Mutating a nanobody against the quinol monooxygenase YgiN

We start with a nanobody of 113 residues, modelled against helices and neighbouring strands of the quinol monooxygenase YgiN from Bacillales. The structures are computed, and every verdict on binding is a prediction from a modelled interface, not a measurement.

Here is the target, possibly one domain of the protein: MLTIIAKMIAKEGKEEETFQVLKKLIKPTQEEDGNILYNLHRQPDNPKAFFFYEVWASEEAFQAHTQSEHILRYREKMSDLLDEREVYPLSKID

And here is the starting design: QVQLVESGGGLVQPGRSLRLSCAASGYNFDLLYMAWYRQAPGKQRELVASIFLGYSTKYADSVKGRFTISRDNGKNTVYLQMNSLKPEDTAVYYCNVDYGRYWGQGTQVTVSS

Structure prediction before any mutation:
């Protein structure tokens, strides 16, 4: 099991366009083999800040996801939409 | 647009160490997959080591236990620590990011007495 937190900070004035682009990733990602959870969140007091909370069955499943067509299309837009993006791979602590 | 700058190659005696670096620039966001390949004269380019997500590593059998791949947290520098070097490690070493999409120009490592 692999947990991912992905942080995206939209450029000033790109908040709504960023939301619409990120929203389109949800359904295709949830249909991928090995996706357990894929939820988009927005920080309540910062309209530029978006977070994906993701759970994947394996690192291999997440690696395949990073090469998917919907992710590659999104990556082409990232430099126009985002000031920051960071990916945090996490292990669950029991 | 992505540029990869390798450094750290050279001529060393068997049993010595070298540390290779590769800095990626021209890409604003994390590269999740980074790797080192090598090519000796007359041979095909082969994977030496890879790192995914900054921690998930794989090694060629011939280097396992002697070489260590690591990555700077944040952006976009990958390292190869090469210990106990042998003449058969002589090759041009190439940095690769993004699953073969971007390659460096290579840095020569020569191990000879």
């Amino acid at each position: 099991m692999l947990t991912i937190i992905a942080k995206m900070i939209a450029k000033e004035g790109k908040e709504e366009e960023t939301f619409q682009v990120l929203k389109k990733l949800i359904k295709p990602t949830q249909e991928e083999d090995g996706n357990i959870l894929y939820n988009l969140h927005r920080q309540p007091d910062n309209p530029k800040a978006f977070f994906f909370y993701e759970v994947w069955a394996s690192e291999e499943a997440f690696q395949a996801h990073t090469q998917s067509e919907h992710i590659l299309r999104y990556r082409e837009k990232m430099s126009d939409l985002l000031d920051e993006r960071e990916v945090y791979p996490l292990s669950k602590i029991d | 647009q992505v540029q990869l700058v390798e450094s750290g190659g050279g001529l060393v005696q068997p049993g010595r160490s070298l540390r290779l670096s590769c800095a990626a620039s021209g890409y604003n966001f994390d590269l999740l997959y980074m790797a080192w390949y090598r090519q000796a004269p007359g041979k095909q380019r082969e994977l030496v080591a890879s790192i995914f997500l900054g921690y998930s590593t794989k090694y060629a059998d011939s280097v396992k236990g002697r070489f260590t791949i690591s990555r700077d947290n944040g952006k976009n520098t990958v390292y190869l620590q090469m210990n106990s070097l042998k003449p058969e490690d002589t090759a041009v070493y190439y940095c690769n990011v993004d699953y073969g999409r971007y390659w460096g120009q290579g840095t020569q490592v020569t191990v000879s007495s």

Numbering is sequential along each chain, with no antibody scheme. In CDR1, the nanobody's F29 lies against the target's M78, S79, L82, E84 and R85, its L32 meets F62 and V87, and its D30 sits near the like-charged E86. In CDR2, F52 and L53 share the target's F62, while Y55 and S56 hydrogen-bond to its E59. In CDR3, Y99 rests on the target's Q63 and Q67, and D98 forms a salt bridge to its R75, with the positive R101 close by.

Every mutation is on the nanobody, and the partners I name are on the target. Each is made in the working design, meaning the best so far, and judged against it.

Design 1. We begin in CDR2 with S56A, where the serine hydrogen-bonds to E59. Against the working design, predicted binding is equivalent. Alanine has no hydroxyl and only grazes E59, so this bond seems to add little, perhaps because the nanobody's Y55 also holds that glutamate. We keep the serine.

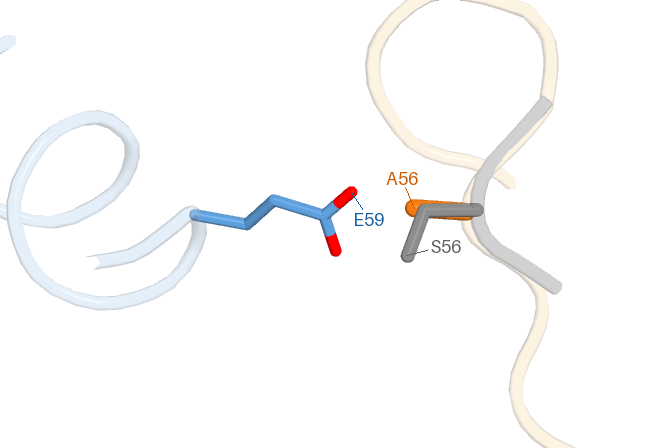
S56A beside the target's E59, with the old side chain in gray, the new one in orange and target residues in blue. Here and below, any dashes link polar atoms that lie close in one sampled model; only those that persist from model to model count as bonds in the text.

Design 2. Y99F changes the CDR3 tyrosine that rests on the helix residues Q63 and Q67. As a result, predicted affinity is gained. Phenylalanine keeps both contacts, which suggests that the hydroxyl is unnecessary and may cost something to pull away from water. Y99F enters the working design.

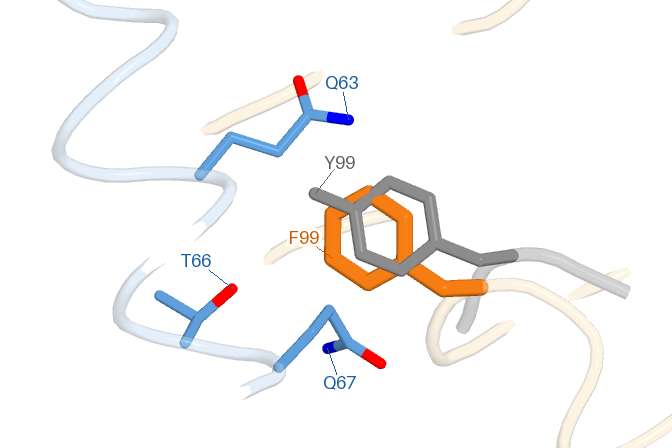
Y99F with the target's Q63, T66 and Q67.

Design 3. L53W replaces the CDR2 leucine that lies between F62, on a helix, and P89, on a strand. When we examine binding, the prediction is a large loss. The variant has no reliable placement on the target, so there are no new contacts to read. Tryptophan is probably too bulky here, and leucine stays.

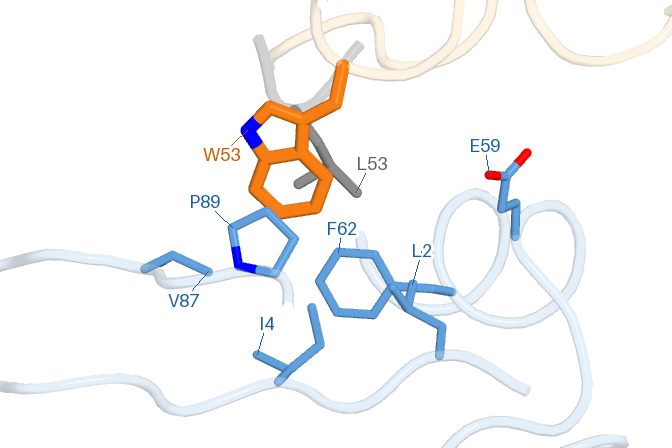
L53W near the target's L2, F62, V87 and P89.

Design 4. Y55K alters the CDR2 tyrosine that hydrogen-bonds to E59 and leans on P89. This variant is predicted to bind less avidly than the working design. A lysine could pair with glutamate, but this one hardly reaches E59, and the P89 contact is gone. The nanobody's D30 picks up a salt bridge to R85, apparently too little to make up for the tyrosine, which we retain.

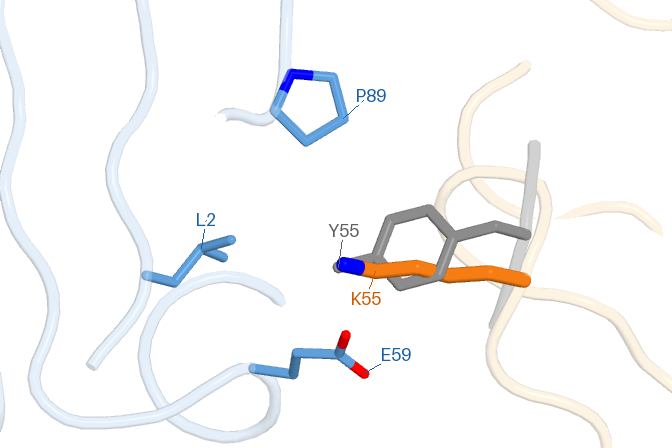
Y55K with the target's L2, E59 and P89.

Design 5. F52Y adds a hydroxyl to the CDR2 ring that touches E59, F62 and Q63. On this prediction, it would make binding much weaker. Tyrosine still meets E59 and Q63 but loses F62. I infer that the hydroxyl does not fit and pushes the ring off its aromatic partner. We leave it out.

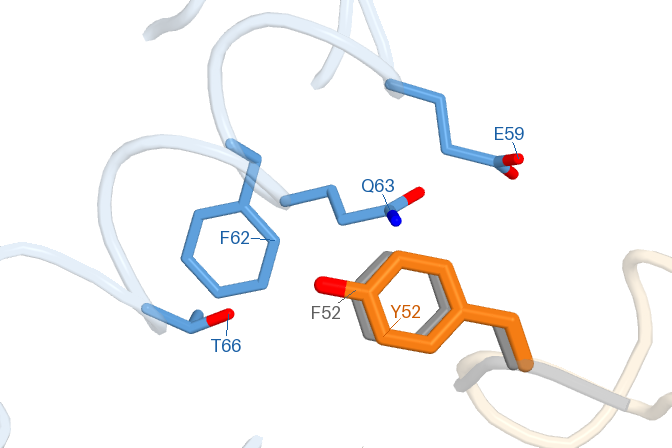
F52Y with the target's E59, F62, Q63 and T66.

Design 6. F52N swaps that same ring, lying along E59, F62 and Q63, for a small amide. The computed outcome is strongly negative for binding. No trustworthy binding arrangement emerges. Together with the tyrosine result, this suggests that the site wants a fully nonpolar ring, so phenylalanine remains.

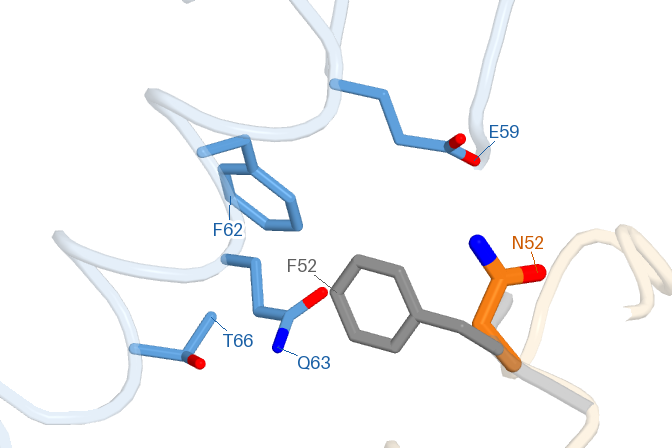
F52N laid onto the earlier design's pose, near the target's E59, F62, Q63 and T66.

Design 7. L53Y returns to the leucine between F62 and P89. Compared with the working design, predicted binding is far weaker. As with tryptophan, the complex cannot be placed with confidence. A large, rigid ring seems unable to fit where a branched aliphatic chain does, and we discard it.

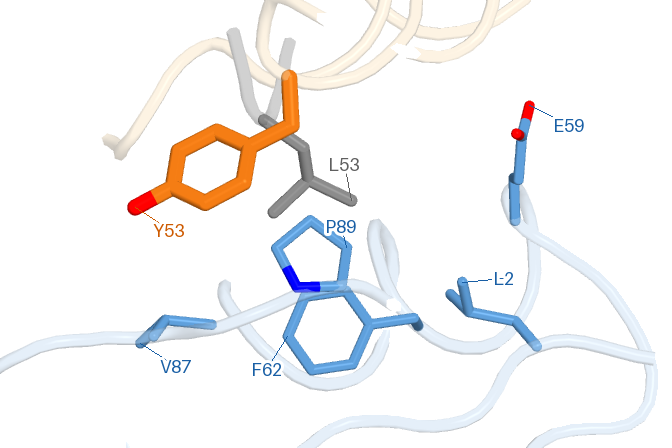
L53Y near the target's L2, F62, V87 and P89.

Design 8. N28W changes a CDR1 asparagine that makes no consistent contact with the target. With this mutation, predicted affinity rises. Tryptophan settles against S79, and the nanobody's other contacts rearrange: F29 leaves S79, L82 and E84 and gains R75, D30 forms a salt bridge to R85, and L53 reaches L2. The benefit may come from the new ring surface, the rearrangement or both. N28W joins Y99F in the working design.

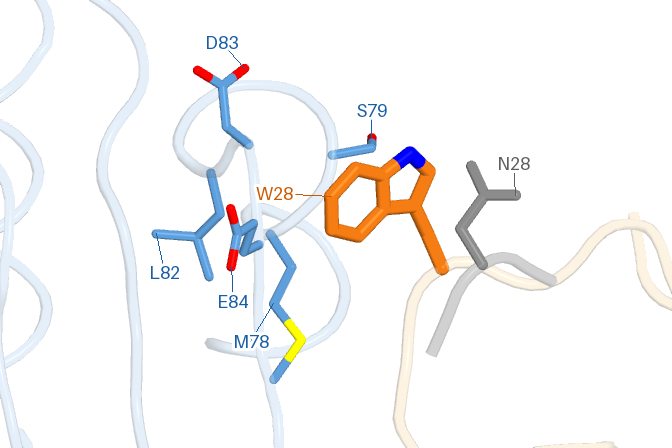
N28W near the target's M78, S79 and L82, with the old binder laid onto the new pose.

Design 9. D98Y replaces the CDR3 aspartate, which now hydrogen-bonds to Q67 as well as forming its salt bridge to R75. For binding, the modelled result is a large loss. Tyrosine lies against L72 and R75, and the nanobody's R101 is no longer near the like-charged R75. Neither change appears to repay the lost polar bonds, so we keep the aspartate.

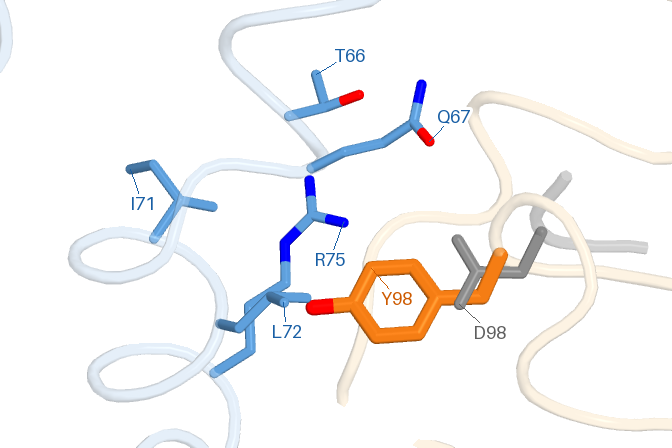
D98Y with the target's Q67, L72 and R75.

Design 10. D98G removes the side chain that links to Q67 and R75 altogether. The variant is expected to bind far less avidly than the working design. Glycine only brushes Q67, and the nanobody shifts: W28 moves from S79 to R85 and V87, Y27 meets S79, F29 leaves R75, and D30 loses its salt bridge. The aspartate may help fix the whole orientation, although glycine could also loosen the loop. We set it aside.

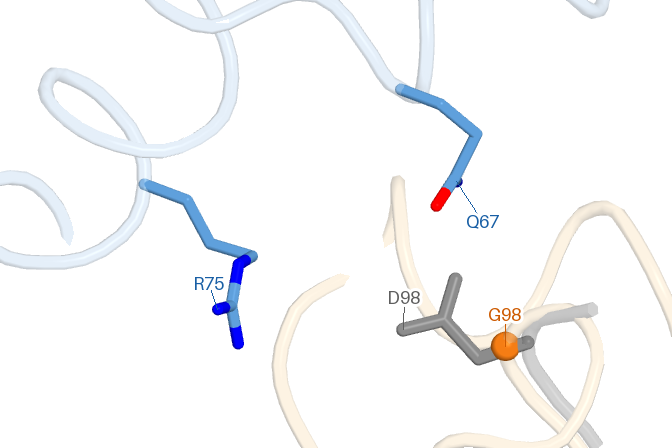
D98G with the target's Q67 and R75.

Design 11. D98Q offers Q67 and R75 a longer, neutral amide in place of their aspartate partner. The prediction is that binding would be weaker. Glutamine makes only glancing contact with R75 and reproduces neither bond; elsewhere, the nanobody's L53 loses L2 and its F29 gains R85. The drop is smaller than with tyrosine or glycine, but all three point to a need for the short, charged side chain, which stays.

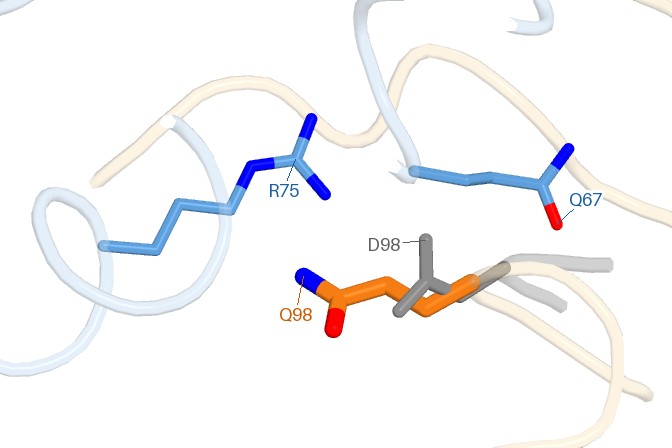
D98Q with the target's Q67 and R75.

Design 12. F99L revisits the CDR3 position resting on Q63 and Q67. Computed against the working design, the outcome is positive for binding. Leucine keeps both contacts, and the backbone of the nanobody's F29 gains a hydrogen bond to R85. Aromaticity seems unnecessary here, and a smaller nonpolar group may let the nanobody seat better. The working design now carries W28 and L99.

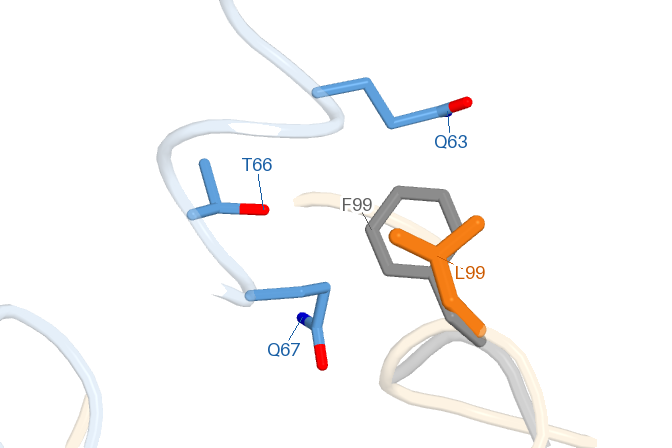
F99L with the target's Q63, T66 and Q67.

Design 13. S56A is tried in this new background, where the serine still hydrogen-bonds to E59. Set beside the working design, predicted binding is about the same. Alanine again makes scant contact with E59, supporting the idea that this bond is dispensable. With nothing gained, serine stays.

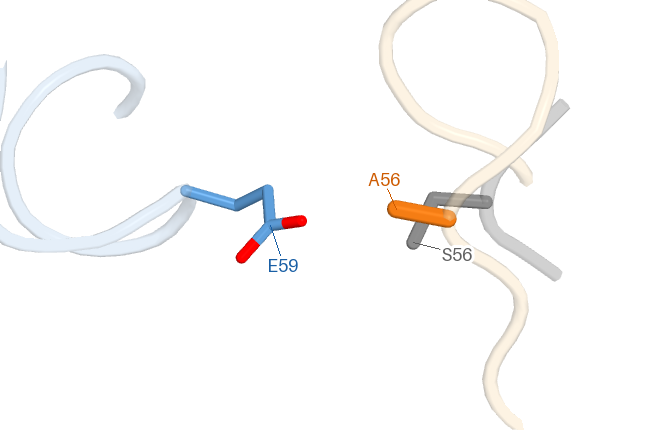
S56A in the updated background, beside the target's E59.

Design 14. Y27N changes a CDR1 tyrosine that only skims R85. Predicted affinity falls as a result. Asparagine has no consistent partner, and the nanobody's F29 trades its backbone hydrogen bond to R85 for nonbonded contact with M78 and R85. So light a touch hardly explains the loss; perhaps the tyrosine supports the loop's shape. We retain it.

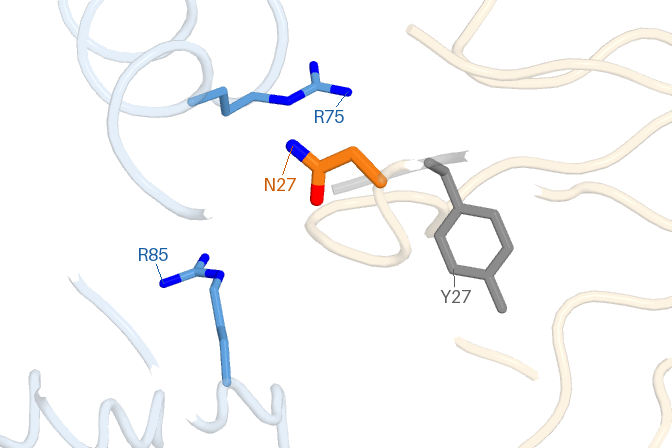
Y27N near the target's R75 and R85.

Design 15. L32Q puts a polar amide where a CDR1 leucine spans F62 and V87. Looking at binding, we get a predicted loss relative to the working design. Glutamine keeps V87 but loses F62. The nanobody's W28 and F29 gain M78, while its backbone hydrogen bond and salt bridge to R85 both disappear. This hydrophobic patch probably suits a nonpolar partner, and leucine remains.

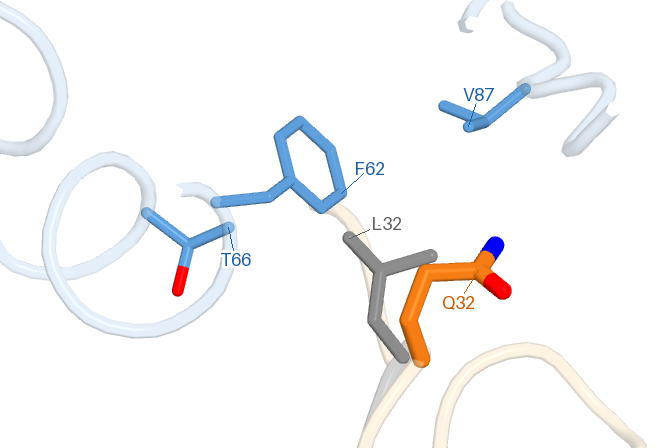
L32Q with the target's F62, T66 and V87.

Design 16. R101G removes a CDR3 arginine that hydrogen-bonds to Q67, lies against L72 and sits near the like-charged R75. This variant is predicted to bind much less avidly. Glycine makes no lasting contact, and the nanobody's F29 loses R75 and its backbone bond to R85, though it gains other contacts. The arginine's interactions appear to outweigh any repulsion, and added loop flexibility may also hurt. We keep R101.

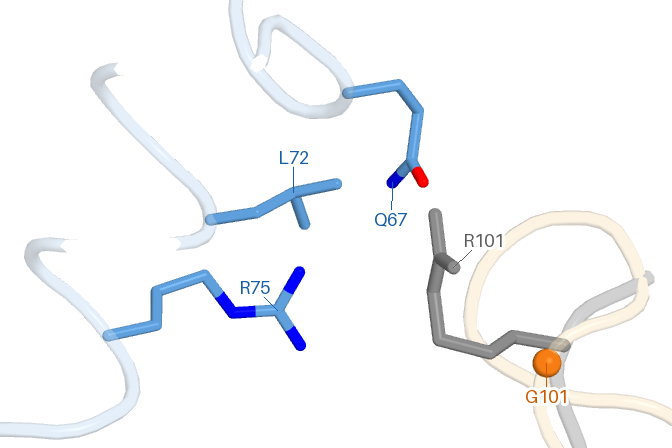
R101G near the target's Q67, L72 and R75.

Design 17. Y102E places an acid where a CDR3 tyrosine just grazes R75. On this prediction, binding would weaken. Glutamate forms no salt bridge or other steady contact, and the only gain is the nanobody's F29 touching M78. The contacts do not explain the loss, and we stay with tyrosine.

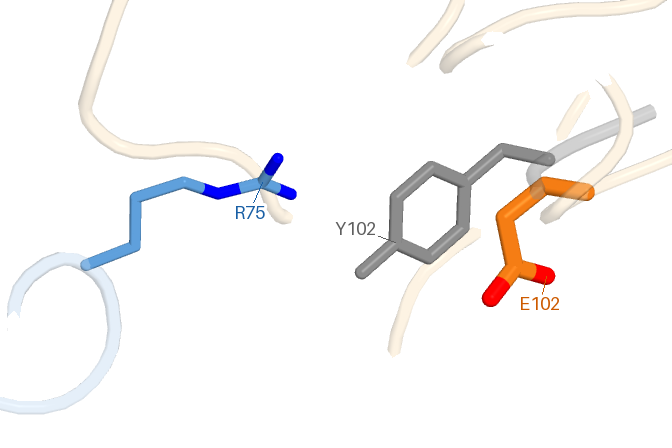
Y102E near the target's R75.

Design 18. L32R brings a long, charged side chain to the leucine's place against F62 and V87. The computed outcome for binding is sharply negative. The model finds no dependable pose. Burying a charge on this patch is probably costly, in line with the milder penalty for glutamine. Leucine is kept.

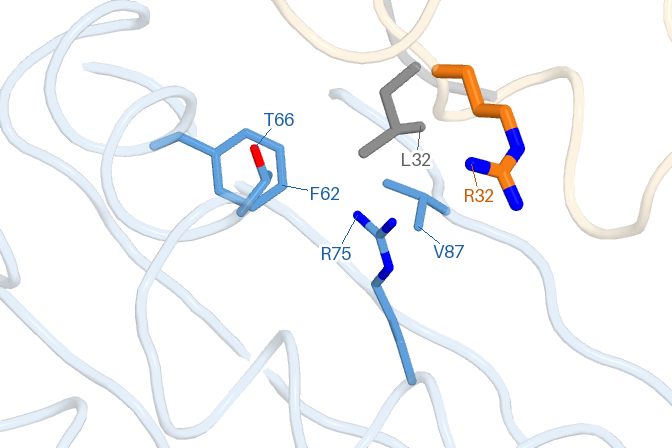
L32R laid onto the earlier design's pose, near the target's F62, R75 and V87.

Design 19. L53A shortens the CDR2 leucine that now touches L2, F62 and P89. Against the working design, predicted binding is far weaker. Alanine reaches only P89. The nanobody's L32 also loses V87, F29 and D30 lose contacts with R85, and W28 gains M78, D83 and E84. Alanine seems to underfill a space that the aromatic rings overfill, so leucine stays.

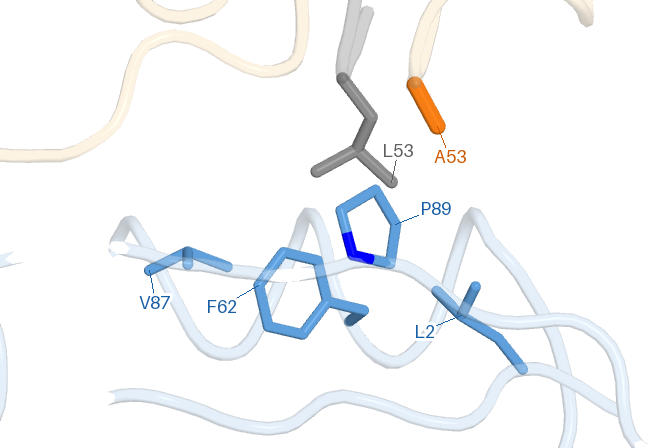
L53A with the target's L2, F62, V87 and P89.

The best overall is design 12, which differs from the start by N28W and Y99L and is predicted, with a confident interface, to bind far better. In its final model, W28 hydrogen-bonds to the backbone of the target's R75, and the nanobody's framework K75 forms a salt bridge to the target's E86.

Here is its sequence: QVQLVESGGGLVQPGRSLRLSCAASGYWFDLLYMAWYRQAPGKQRELVASIFLGYSTKYADSVKGRFTISRDNGKNTVYLQMNSLKPEDTAVYYCNVDLGRYWGQGTQVTVSS

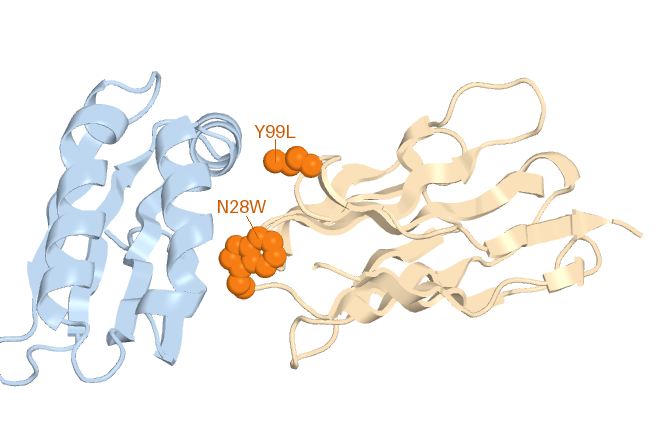
The final complex, with the target in pale blue, the nanobody in pale orange and the side chains that differ from the start as orange spheres.

So what does this target want? The predictions favor a closely fitted nonpolar core around its F62, V87 and P89, supplied by the nanobody's L32, F52 and L53. They also favor a polar anchor in CDR3, with D98 bonding to the target's Q67 and R75, and R101 meeting its Q67 and L72. Around these, they prefer tryptophan at 28, leucine over either aromatic tried at 99, and tyrosine at 55 to reach the target's E59 and P89. Position 56 takes serine or alanine.

The predictions argue against polar or charged groups at 32 and 52, big rings or alanine at 53, and stripping the charged side chains from 98 or 101. They also caution against replacing the lightly engaged tyrosines at 27 and 102, and against counting on a nearby opposite charge: neither lysine at 55 nor glutamate at 102 forms a salt bridge in these models.